The starting design was a 79-residue helical minibinder whose first two helices lay against a helix and a neighbouring strand of its target, a DUF2007 domain-containing protein from Flavobacteriales.

Target: MKVNWTKVYTTSNSIQAELIKARLSEDDIPVAFVNKQDSMHLHLNMQFGVELFVAKENAFKTVQIIEKMDFDE

Starting design: PPFIPPSKKAKRVLLRMYDFYPDDHEMMEKNLKEFMKNNGREVTKKGMLEIIQDMLDDPELTADHRKVIKSFKKFIENQ

Here is the predicted structure of the unmutated complex.
């Protein structure tokens, strides 16, 4: 894990993760994905969990952007 | 002009700022100013203090957040 990066979002929906990455790239905010894959989820064809990390200085800006994207939870 | 408090949803987002930067008042100030710009608010010391006080007036505010936000209020008052 890169120094001074923090988790800003977790989703089981890989499409949401890719949409967030694309939106953050418009503001030049790098994002790291940590994919969590569970053999139980593969058996059930369930989506796996994804944790999104950004540099600490970008964390608040990122959570504001994600909030405005207004995903259903 | 009267102060319009941030919505409940906006305040939940603002609370995350204190979680990310609990000991960095300059970063809190930078991000509060950015929040105000993004929400169509004039960025002034008075405006910042009004938002800060509205958050402190929330009866559901945790003791940990109250401590951090009181410290930040003092920092802004001294700017």
């Amino acid at each position: 894990m890169k120094v001074n990066w923090t988790k800003v979002y977790t989703t089981s929906n890989s499409i949401q993760a890719e949409l967030i990455k694309a939106r953050l790239s418009e503001d030049d905010i790098p994002v790291a994905f940590v994919n969590k894959q569970d053999s139980m989820h593969l058996h059930l064809n369930m989506q796996f969990g994804v944790e999104l990390f950004v540099a600490k200085e970008n964390a608040f800006k990122t959570v504001q952007i994600i909030e405005k994207m207004d995903f259903d939870e | 002009p009267p102060f319009i408090p941030p919505s409940k949803k906006a305040k939940r987002v603002l609370l995350r700022m204190y979680d990310f930067y609990p000991d960095d008042h300059e970063m809190m100030e930078k991000n509060l100013k950015e929040f105000m710009k993004n929400n169509g608010r004039e960025v002034t010391k008075k405006g910042m203090l009004e938002i800060i006080q509205d958050m402190l007036d929330d009866p559901e505010l945790t003791a940990d957040h109250r401590k951090v936000i009181k410290s930040f209020k003092k920092f802004i008052e001294n700017q």

The structures and binding changes were all computed, and none was checked by measurement. Binder residues V13, M17, F20, Y21, N31 and F35 surrounded target F60, with F20 also reaching target T6, V8, A59 and V63. Binder R16 hydrogen-bonded to the target backbone at V8, Y21 did so at K56 and F60, and binder K9 formed a salt bridge with target D70.

The first variant, F75S, was a poorer predicted binder than the starting design, which remained the incumbent. Neither side chain made lasting contact with the target from helix 4, so losing the large hydrophobic ring may have loosened the binder's own fold.

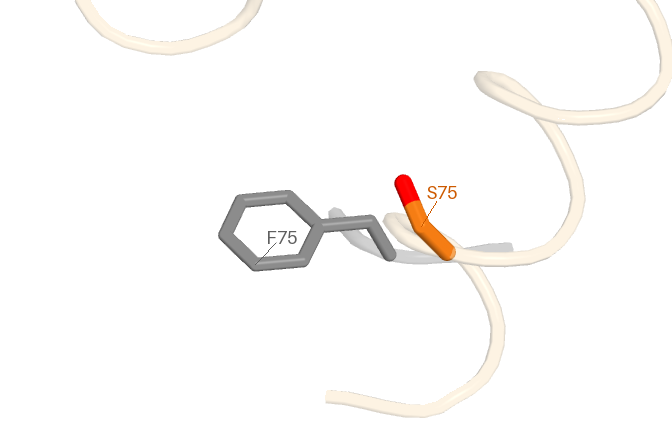
F75S, with the old side chain gray and the new one orange; target residues, blue in other close-ups, are too distant to appear. In every panel, a dashed line is a polar contact in that particular model; the text goes by what most predictions agree on, which may be fewer bonds.

With F35V, predicted binding was much weaker. The phenylalanine in helix 2 had rested against target F60 and Q64, whereas the variant could not be placed reliably. A short, branched valine probably could not span that gap.

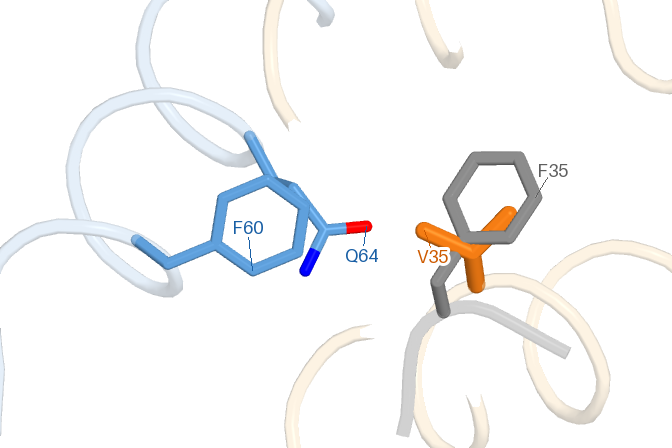
F35V overlaid on the earlier pose, beside target F60 and Q64.

E50Q left predicted affinity essentially unchanged and was not kept. Neither the acid nor the amide engaged the target from helix 3. Binder R16 lost its contact with target V63, at no evident cost.

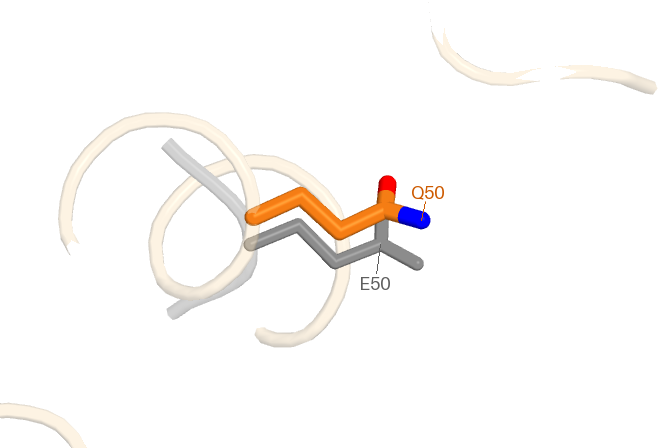
E50Q, with no target residue near enough to draw.

Together, V13P and E34P were expected to reduce affinity sharply. Binder V13 had nestled against target F60, Q64 and E67, but proline only grazed F60, and position 34 lost its light touch on target K61. Binder K9 let go of target E67 and D70, and R16 lost its hydrogen bond, although Y21 gained one to the target backbone at E57. Either proline could have distorted its helix.

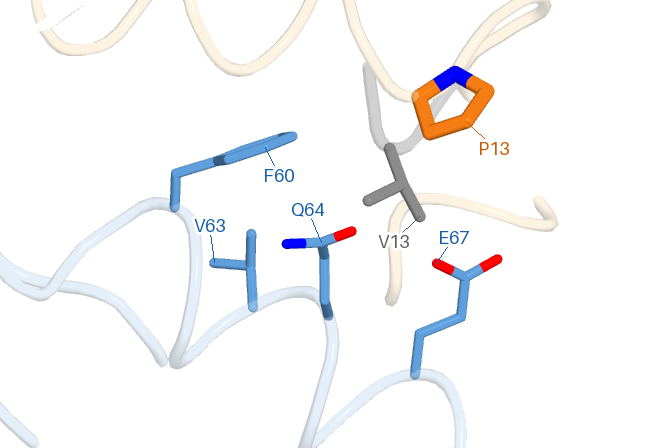
V13P with target F60, V63, Q64 and E67.

The variant carrying F20Q and F35W was far less likely to bind, by the model. Both phenylalanines had leaned on target F60, and no dependable arrangement emerged without them. Polar glutamine seemed ill suited to the largely nonpolar patch around position 20, though this pair could not apportion the blame.

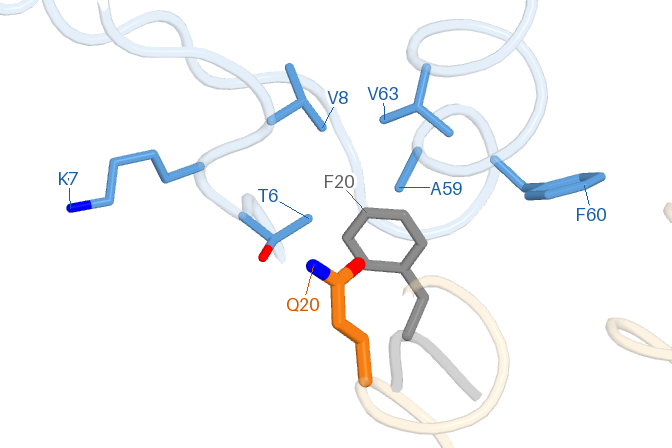
F20Q overlaid on the earlier pose, near target T6, V8, A59, F60 and V63.

F20Y alone gave much lower predicted affinity. Tyrosine kept the contacts with target T6, A59 and V63 but lost those with V8 and F60. Since only a hydroxyl was added, the site between the target's strand and helix probably lacked room or a polar partner for it.

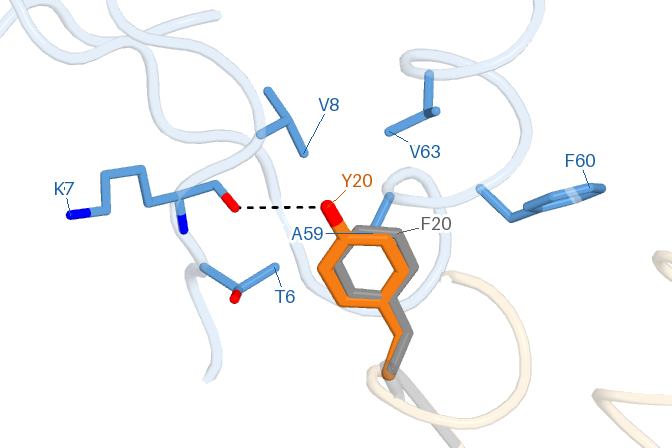
F20Y among target T6, V8, A59, F60 and V63.

Combining L14P with R16T made a far poorer predicted binder. Binder L14 had only brushed target F60, while R16 had held the V8 backbone and lain against V63. The variant found no convincing placement, perhaps because proline disrupted helix 1, because threonine lacked arginine's reach, or both.

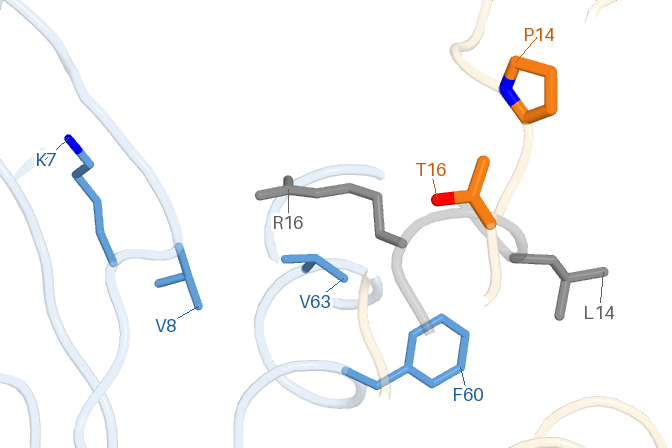
L14P and R16T overlaid on the earlier pose, with target K7, V8, F60 and V63.

For F20L with N31H, predicted binding was far weaker. Both original residues had bordered target F60, and the new complex was too uncertain to assign contacts. Leucine may have underfilled the phenylalanine's site, or histidine may have crowded F60.

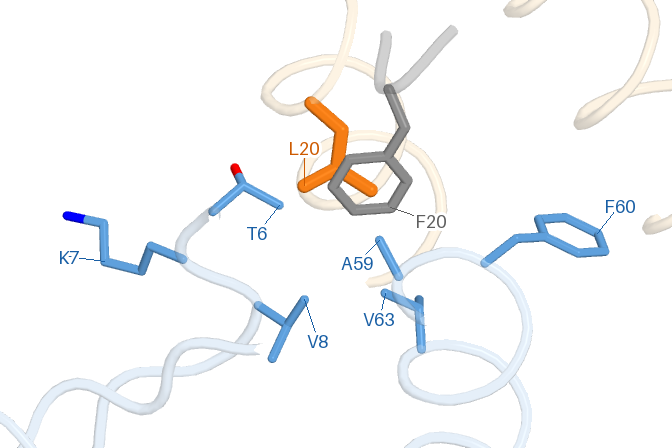
F20L beside target T6, V8, A59, F60 and V63.

F35W paired with K67E was expected to enhance affinity, and this variant became the incumbent. Tryptophan retained the contacts with target F60 and Q64, plausibly covering them more broadly, while binder V13 lost touch with Q64. Binder position 67, in helix 4, made no persistent target contact with either charge. The larger ring was a tempting explanation, but neither mutation was tested alone, and both were carried forward.

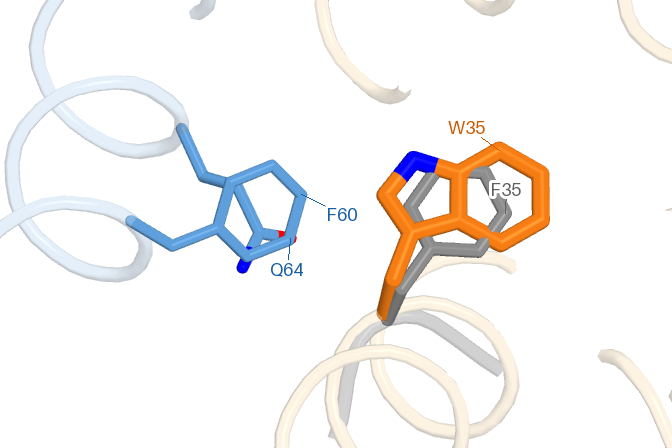
F35W next to target F60 and Q64.

Adding F20W and N31I to this incumbent lowered predicted affinity greatly. Where F20 and N31 had both met target F60, no trustworthy interface remained. Tryptophan may have been too bulky at position 20, although branched isoleucine could also have fitted badly.

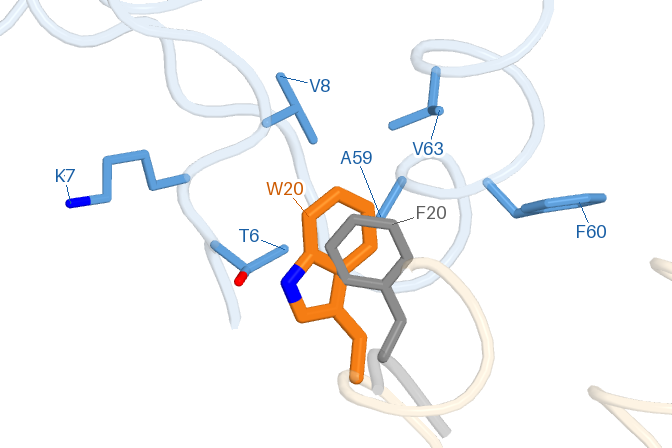
F20W overlaid on the earlier pose, facing target T6, V8, A59, F60 and V63.

L14K made the design much less likely to bind, by the model. Lysine skimmed target F60 just as leucine had, but binder K9 lost a salt bridge that it made with target E67 in the incumbent. The leucine may have supported helix 1 through packing that a charged residue could not provide.

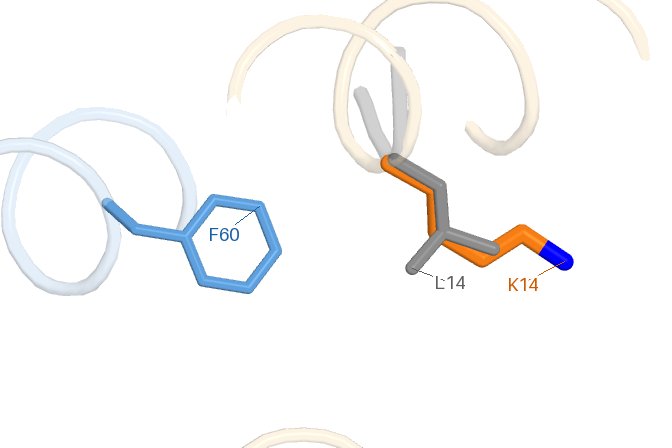
L14K near target F60.

M27H produced a much poorer predicted binder. The methionine in helix 2 had lain along target E57, whereas histidine made no sustained contact. Binder Y21 also lost the incumbent's hydrogen bond to the target backbone at A59, suggesting that the flexible methionine helped seat this end of the interface.

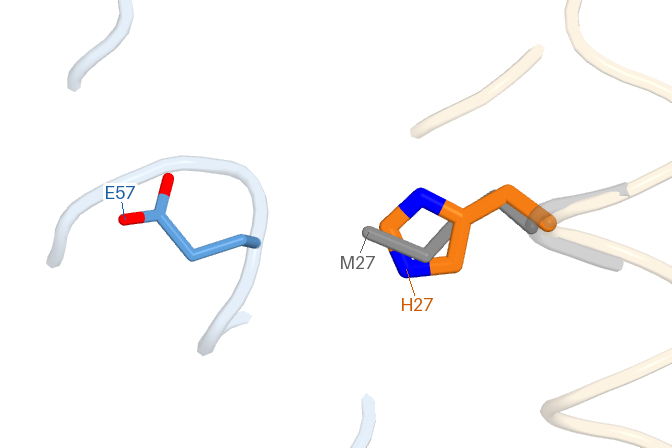
M27H beside target E57.

With R16Y and F20M, predicted affinity was far lower. In the incumbent, R16 touched target V63 and F20 bridged strand and helix; the variant had no well-defined position. Losing the flat ring at position 20 was a plausible cause, but could not be separated from the effect of the new tyrosine.

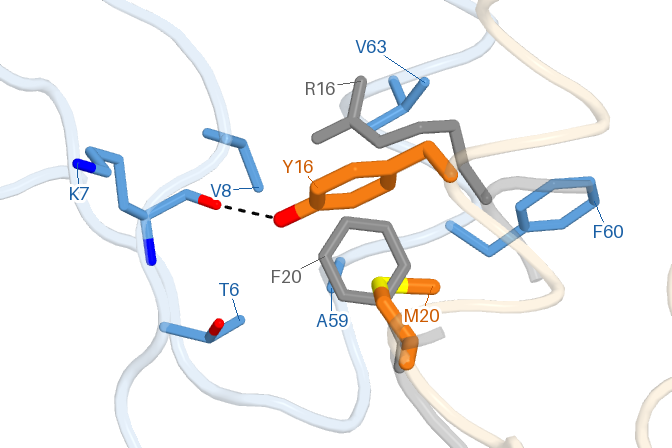
R16Y and F20M with target T6, V8, A59, F60 and V63.

F20L, now on its own, was expected to reduce affinity greatly. Leucine still met target A59 and F60 but no longer reached T6, V8 or V63. Binder Y21 lost its bond to the A59 backbone, and W35 its contact with target Q64. Hydrophobicity was apparently insufficient without the ring's size and shape.

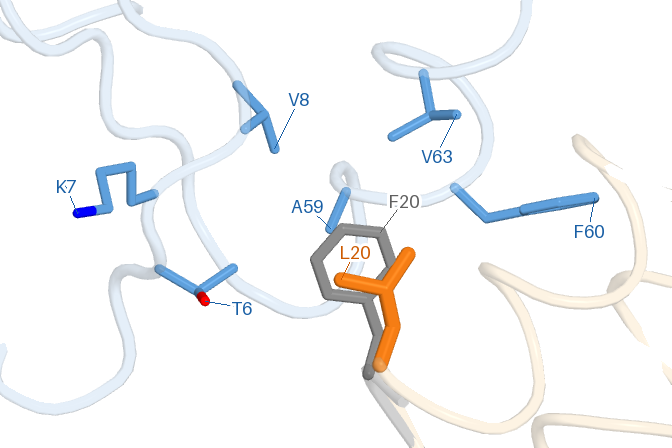
F20L among target T6, V8, A59, F60 and V63.

Y18F with V68T left predicted binding about the same, so the incumbent stayed. Neither binder position, in helices 1 and 4 respectively, held on to the target before or after, which may be why these modest changes were tolerated.

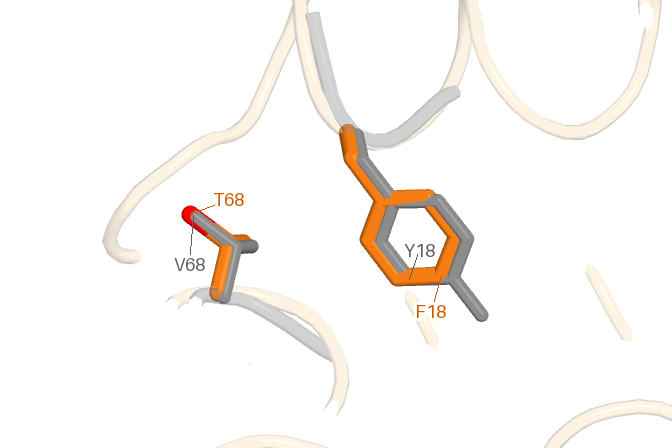
Y18F and V68T, with no target residue within drawing range.

After E34F, predicted binding was much weaker. The glutamate in helix 2 had scarcely reached target K61, while phenylalanine settled against both K61 and Q64. The contacts did not explain the loss.

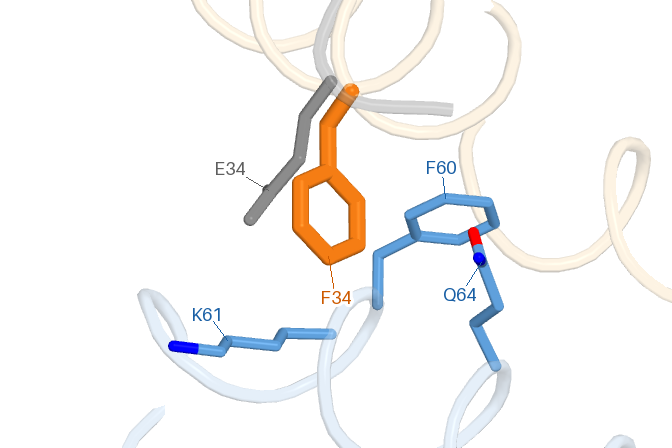
E34F alongside target F60, K61 and Q64.

M28L gave a better predicted binder and was kept in the new incumbent. Neither methionine nor leucine made a stable target contact, so the interface offered no direct explanation. Leucine, which has fewer ways to flex, may have firmed up the packing of helix 2.

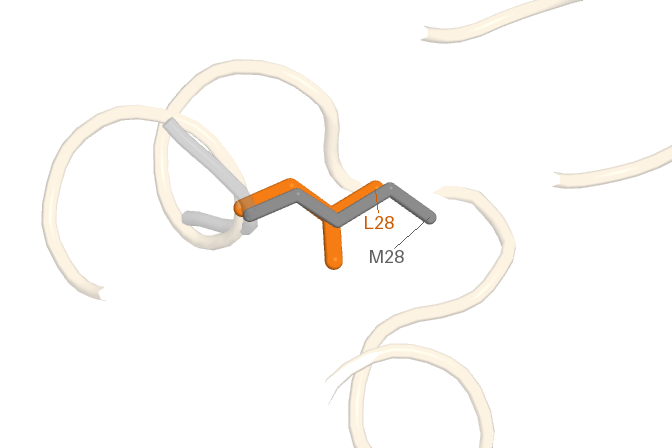
M28L, with no target residue close enough to show.

With M17W, the design was far less likely to bind, by the model, and the incumbent stood. The methionine in helix 1 had pressed against target F60, but the variant could not be positioned with any certainty. A rigid indole probably overfilled that closely surrounded spot.

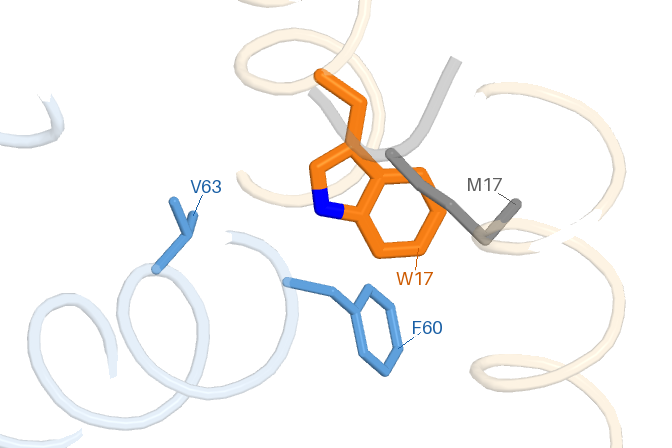
M17W near target F60 and V63.

The best design overall carried M28L, F35W and K67E. Its interface was modelled with confidence, and its predicted affinity was far higher than that of the starting design.

Final design: PPFIPPSKKAKRVLLRMYDFYPDDHEMLEKNLKEWMKNNGREVTKKGMLEIIQDMLDDPELTADHREVIKSFKKFIENQ

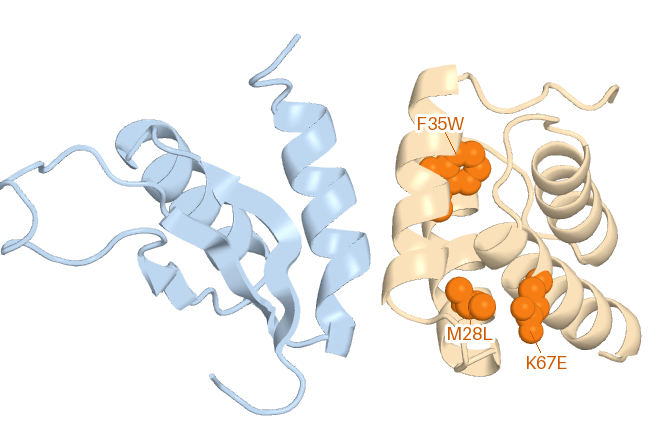
The final complex, with the target pale blue, the binder pale orange and the side chains that differ from the start as orange spheres.

The predictions favored a binder that enclosed target F60 and filled the adjoining patch formed by T6, V8, A59 and V63. That patch preferred phenylalanine at binder position 20, where even tyrosine or leucine cost a great deal. Around target F60, the favored binder side chains were a compact valine at 13, a flexible methionine at 17, asparagine at 31 and a large aromatic at 35, which also covered target Q64. Binder Y21 supplied hydrogen bonds to the target backbone and K9 paired with target E67 and D70, though neither was varied, while the long side chains of binder R16 and M27 lay against target V63 and E57.

Behind the interface, the model preferred hydrophobic residues at binder positions 14, 28 and 75, presumably for support. It disfavored variants with prolines in the contacting helices, extra bulk at 17, a small residue at 35, lysine at 14 or histidine at 27, and it penalized phenylalanine at 34 even though that ring added contact with the target.